Mutating a minibinder against a ribosomal subunit interface protein

The target was the ribosomal subunit interface protein from Planctomycetia.

Target sequence: MQVKVSARHGHLGDDIQSQLKEKGEKLLHFFNRLTMIEVTVDLHKTPSGKLKVEILATAEHKHEFVATDEDGDVLTAFNKAVAHIKQQITHYKEKIQDHRRDPDHGGNNLRGGQ

Starting binder: SREIRRKIKRRLREKAEEEESPVIVSLIEDFINRDFDDLDDFLREAEFILSFYFGEDLEDVLQ

All structures and changes in binding described here were predicted by computation, and none was measured.

Round 1 applied E17->G + V23->P to the starting binder, and predicted affinity increased. Position 17 made no lasting contact with the target either way. In the binder's second helix, V23 had rested against target K80, A83 and H84, and proline kept K80 and H84. The contacts did not explain the gain, and neither mutation was tested alone. This design became the template for further mutations.

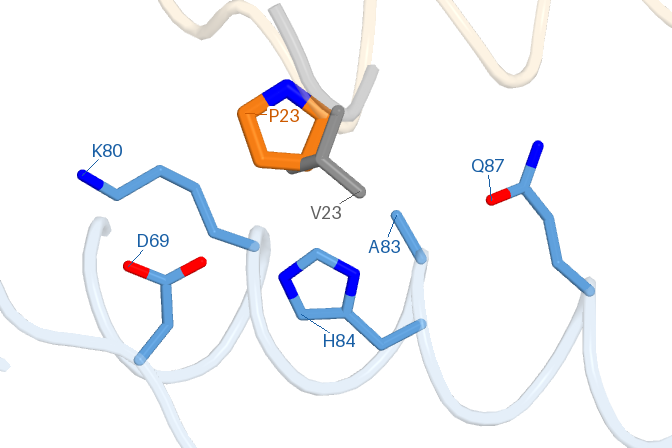
V23->P near target K80, A83 and H84, with the old side chain gray, the new one orange and target residues blue. Throughout, dashed lines are the polar contacts of just the one model drawn; a bond that most other predictions lack is treated as absent in the text.

In round 2, P23->Y sharply decreased predicted affinity. The binder could no longer be placed reliably on the target, perhaps because tyrosine was too bulky for the space beside target K80 and H84. P23 stayed.

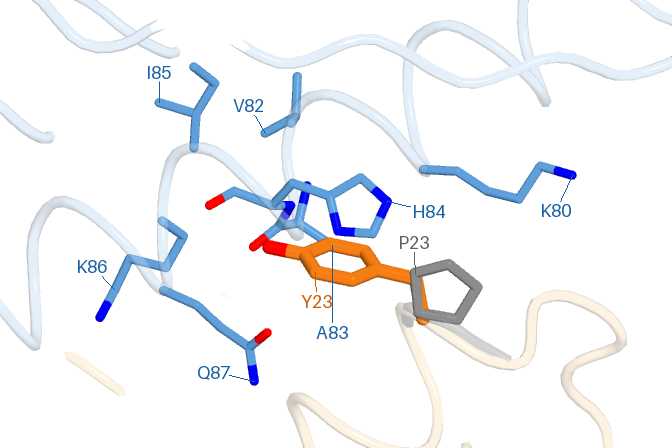
P23->Y overlaid on the earlier pose, near target K80, A83, H84 and Q87.

Round 3, D30->N + S51->A + Y53->S, was predicted to be strongly deleterious and was discarded. Asparagine lost the hydrogen bond from binder D30 to target Q87, and alanine lost the backbone hydrogen bond between position 51 and target K26. Y53 had lain against target N79 and hydrogen-bonded to the backbone of N79 and A83, whereas the small serine only grazed N79. Any of these losses could have contributed.

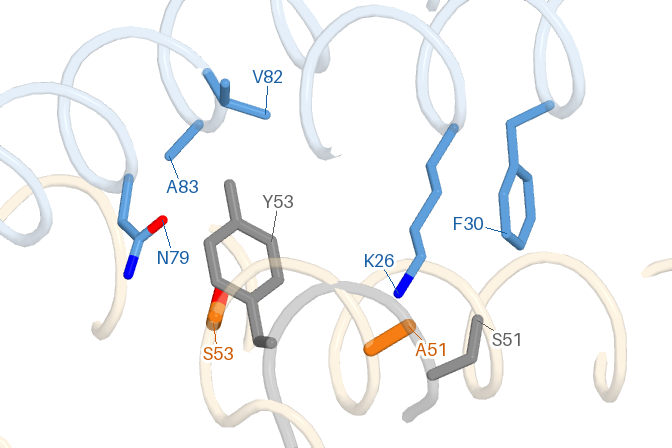
Y53->S and S51->A with target K26, F30, N79, V82 and A83.

R34->H, in round 4, was predicted to be neutral. This loop arginine had sat near the like charge of target K86, while histidine just brushed target E94. Any relief of repulsion may have been offset by binder E45 losing its packing against K86. The template kept R34.

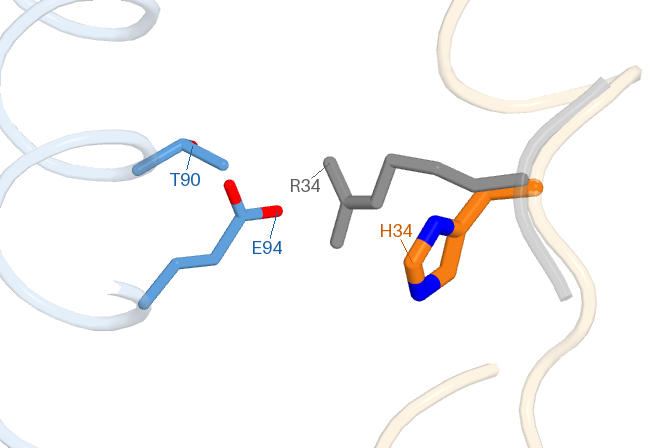
R34->H beside target T90 and E94.

With S51->D in round 5, predicted affinity increased. Serine, in the binder's third helix, had reached target K26 through a backbone hydrogen bond. Aspartate formed a salt bridge with that lysine, and this pairing of opposite charges was the likely source of the gain. D51 entered the template.

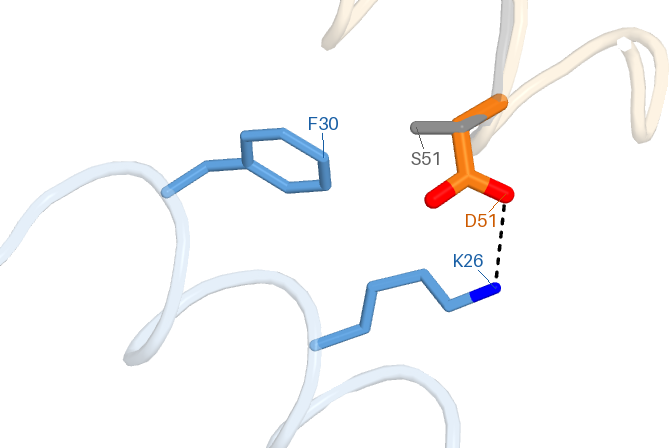
S51->D beside target K26 and F30.

Round 6 combined S21->D + R34->M + E45->M, and predicted affinity fell steeply. No dependable complex emerged. In the template, S21 touched target K80 and E45 formed a salt bridge with target K86. Methionine cannot supply that charge, a plausible cost, though its share could not be separated from the others. None was kept.

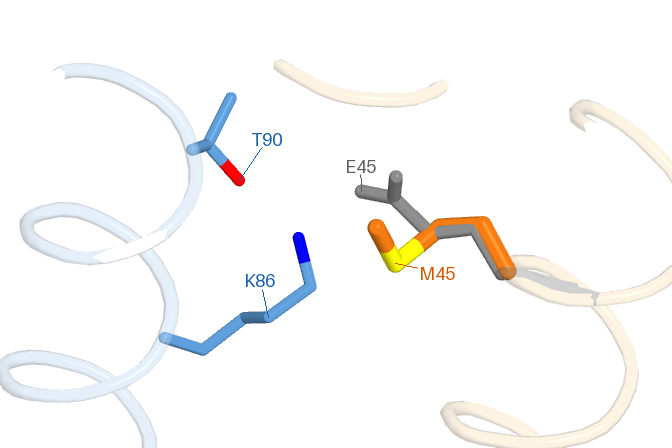
E45->M overlaid on the earlier pose, with target K86 and T90.

P23->D + I28->V + Y53->F, in round 7, was predicted to be highly deleterious and was dropped. Aspartate hydrogen-bonded to target H84 but gave up K80 and brought a negative charge close to target D69, a likely repulsion. Position 28 stayed out of contact. Phenylalanine exchanged the hydrogen bonds of Y53 for packing against target N79, V82 and A83. Elsewhere, binder D30 lost its bond to target Q87, and binder E47 left target F30.

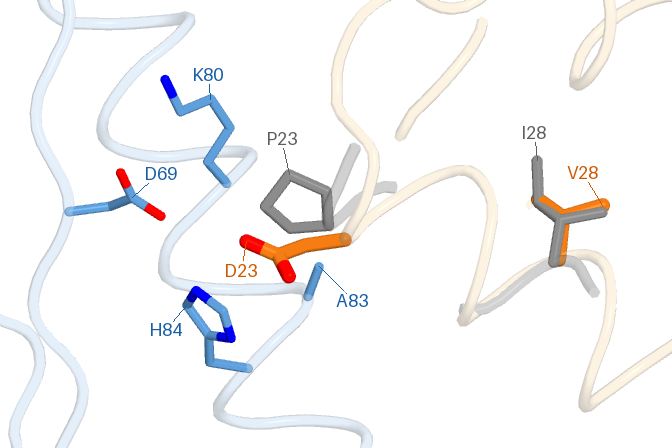
P23->D and I28->V, with target D69, K80, A83 and H84.

In round 8, E47->K decreased predicted affinity. Glutamate in the third helix had leaned against target F30, which lysine scarcely reached. The weaker packing may have been responsible, as may an added positive charge facing a lysine-rich surface. E47 was retained.

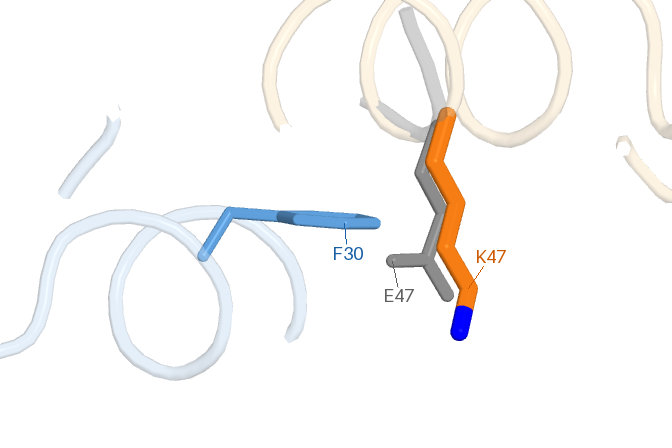
E47->K beside target F30.

Round 9 tried D51->W + Y53->L, which brought a large decrease in predicted affinity. Tryptophan lay against target K26 and F30 but could not form the salt bridge. Leucine touched target N79 without the hydrogen bonds of tyrosine. The added hydrophobic contact apparently failed to make up for these losses, and the template stood.

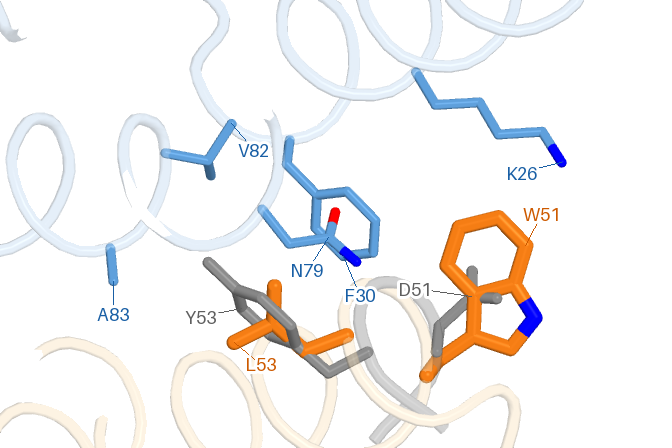
Y53->L and D51->W with target K26, F30, N79, V82 and A83.

P23->V + D30->N + F52->A, in round 10, was predicted to be severely deleterious, leaving no trustworthy binding pose. Binder F52 had nestled among target K23, K26, L27, F78 and V82, and alanine would leave most of that space empty. This was a likely cause, although the Q87-bonding aspartate and the proline were replaced at the same time. The variant was set aside.

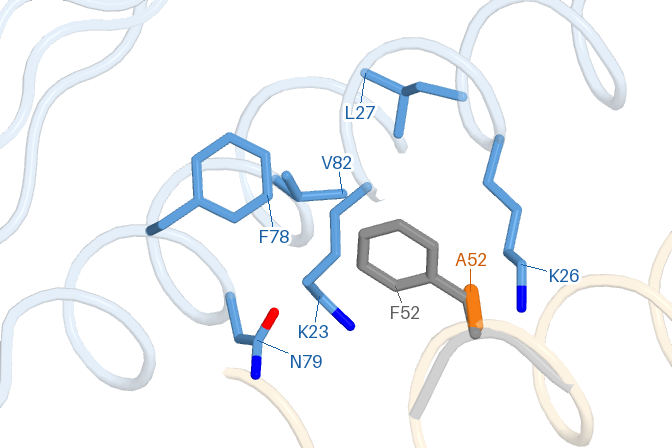
F52->A overlaid on the earlier pose, among target K23, K26, L27, F78, N79 and V82.

Round 11 introduced I8->V + E45->D + Y53->F, and predicted affinity increased. Position 8, in the first helix, remained off the interface. The shorter aspartate preserved the salt bridge to target K86, and binder R34 gained one with target E94. Phenylalanine again traded hydrogen bonds for packing against target N79, V82 and A83, whose valine and alanine suit a nonpolar ring. No single mutation could be credited, but the result suggested that F53 had not been the main problem in round 7. All three joined the template.

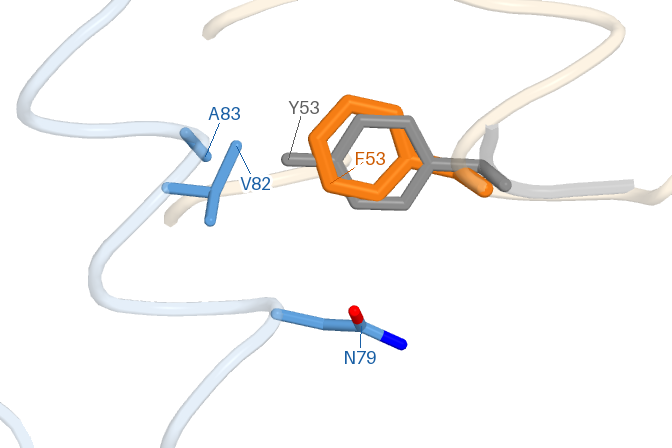
Y53->F against target N79, V82 and A83.

In round 12, R44->E + D51->S greatly decreased predicted affinity. Position 44 merely exchanged a faint contact with target Q114 for one with target R100. Serine lost both the salt bridge to target K26 and the contact D51 had by then made with target F30. The binder shifted, and its R34 parted from target E94. The result agreed with round 5 on the value of D51, though E44 may have contributed. Neither was adopted.

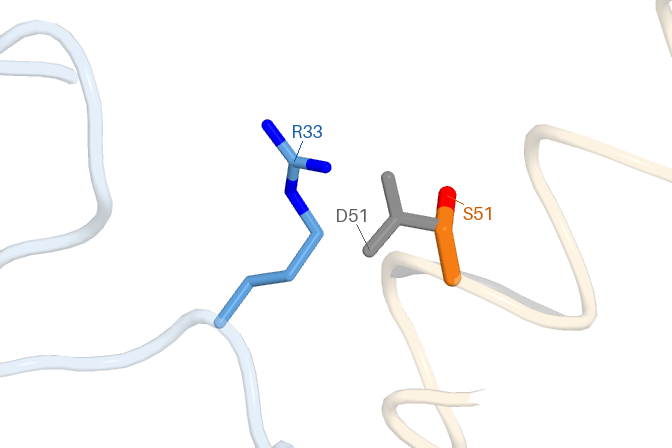
D51->S with the old binder overlaid on the new pose, and target R33 drawn.

R34->E, in round 13, was predicted to be deleterious. The salt bridge with target E94 gave way to two neighboring negative charges, and binder D51 slipped off target F30. Since histidine had been tolerated before that bridge formed, repulsion may have mattered as much as the missing arginine. R34 remained.

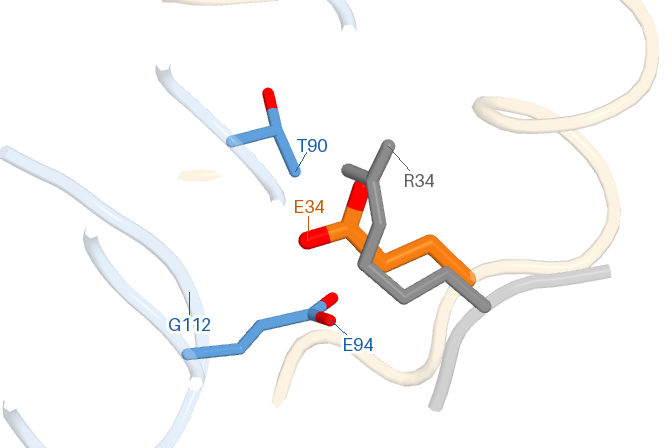
R34->E with target T90, E94 and G112.

Round 14, D45->E + F53->H, caused a steep drop in predicted affinity and was not carried forward. Glutamate still paired with target K86, as in earlier templates. Histidine made only glancing contact with target N79, V82 and A83, so the smaller, more polar ring was the likelier cause.

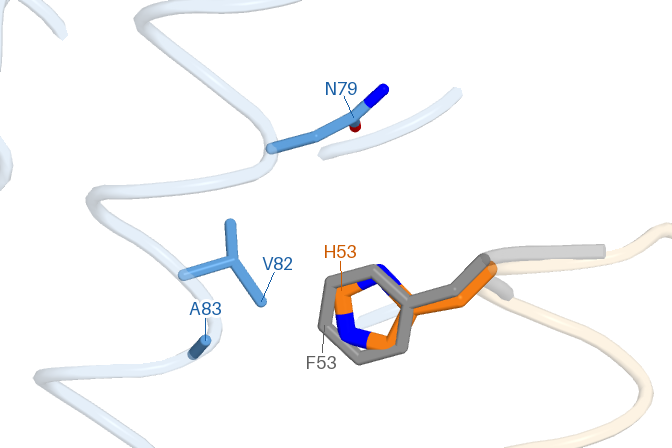
F53->H beside target N79, V82 and A83.

D37->E + R44->Q left predicted affinity essentially unchanged in round 15. Loop position 37 had no persistent target contact with either acid, and position 44 went from skimming target Q114 to skimming target F30. Both appeared peripheral, and the template was left alone.

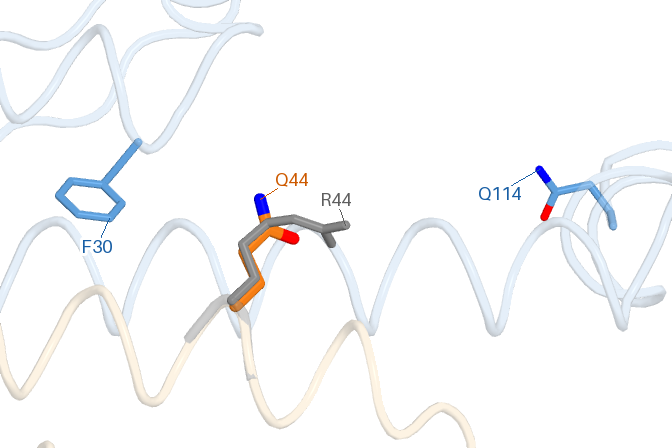
R44->Q with target F30 and Q114.

In round 16, D30->Q was predicted to be neutral. Glutamine maintained the hydrogen bond to target Q87, suggesting that the negative charge was dispensable. Asparagine had not held this bond in round 3, so the longer reach of glutamine may have helped. D30 stayed.

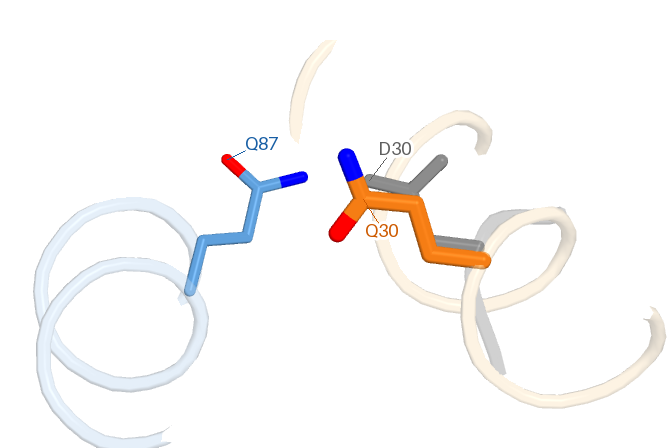
D30->Q beside target Q87.

L27->S, in round 17, decreased predicted affinity markedly. This leucine in the binder's second helix had fitted against target A83, K86 and Q87, whereas serine hardly reached A83 and K86. Binder R34 also lost target E94, and D51 lost target F30, suggesting that the leucine helped seat the wider interface. It was retained.

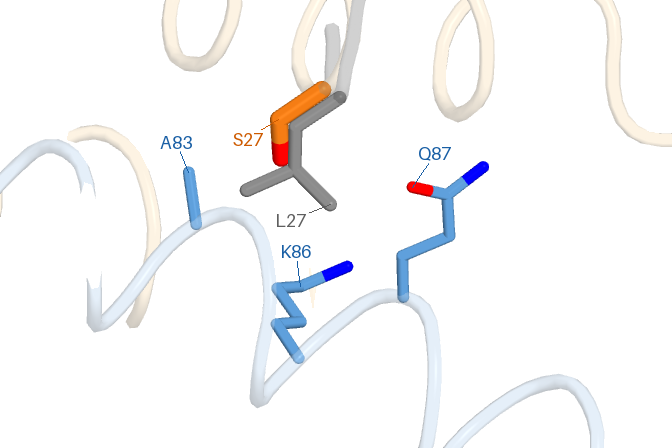
Binder L27->S with target A83, K86 and Q87.

Round 18, R44->K + D45->E + F48->E, was predicted to be strongly deleterious and was abandoned. F48 had occupied a largely hydrophobic patch formed by target L27, F30, F31 and K86. Glutamate instead lay against target K93 in a displaced pose, and positions 44 and 45 lost contact. Target Q87, F30 and F78 also lost their contacts with binder D30, E47 and F52, respectively. Putting a charge in place of F48 was the probable cause, as the other two mutations were conservative.

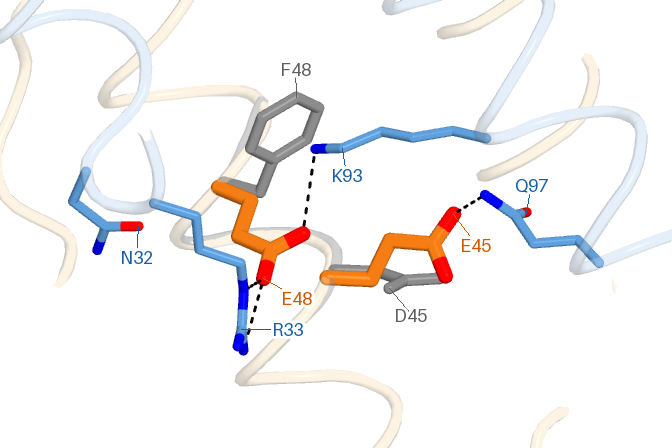
F48->E and D45->E with the old binder overlaid on the new pose, near target N32, R33, K93 and Q97.

With L27->K in round 19, predicted affinity decreased sharply, and no reliable pose was found. Lysine would put a positive charge where leucine had met target A83 and K86. Together with round 17, this pointed to a need for nonpolar bulk here. The template was unchanged.

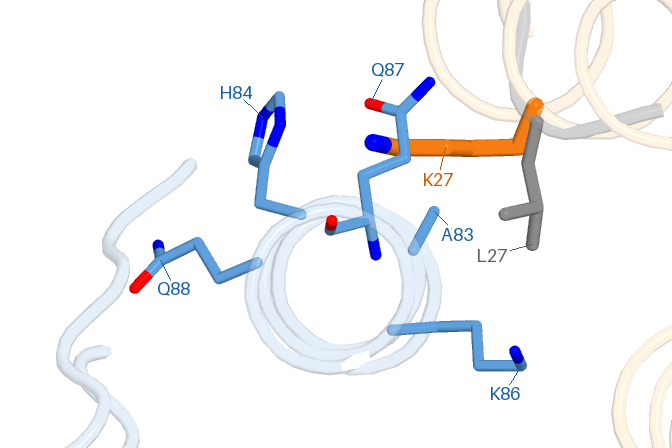
Binder L27->K overlaid on the earlier pose, near target A83, H84, K86, Q87 and Q88.

The best design was the round 11 template, carrying I8->V + E17->G + V23->P + E45->D + S51->D + Y53->F. Its interface was modelled with confidence, and its predicted binding was far better than that of the starting binder.

Final binder: SREIRRKVKRRLREKAGEEESPPIVSLIEDFINRDFDDLDDFLRDAEFILDFFFGEDLEDVLQ

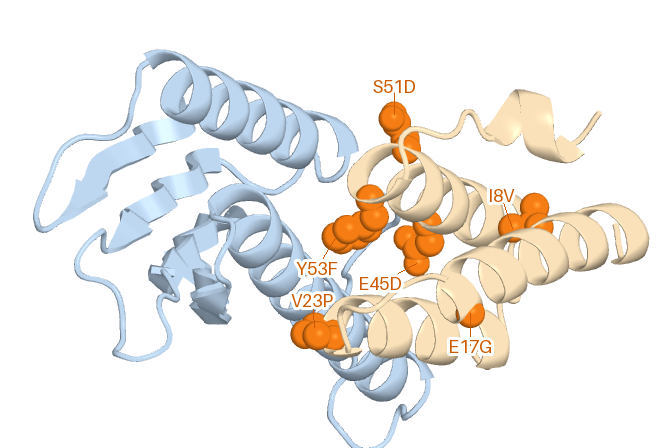
The final complex, with the target pale blue, the binder pale orange and side chains that differ from the start as orange spheres.

The predictions favored a hydrophobic center on the binder: L27 against target A83 and K86, F48 against target L27, F30 and F31, F52 against target L27, F78 and V82, and F53 against target N79, V82 and A83. The evidence was cleanest for binder L27, since the aromatic residues were only mutated alongside others.

Around that center, they favored acids at binder positions 51 and 45 to pair with target K26 and K86, arginine at 34 near target E94, and glutamate at 47 against target F30. Binder position 30 suited aspartate or glutamine, either of which could hydrogen-bond to target Q87, and position 23 suited a compact residue such as proline. The changes to avoid were small or charged residues in the hydrophobic center, a bulky ring at 23, lysine at 47, and acids placed near target E94 or, less certainly, D69.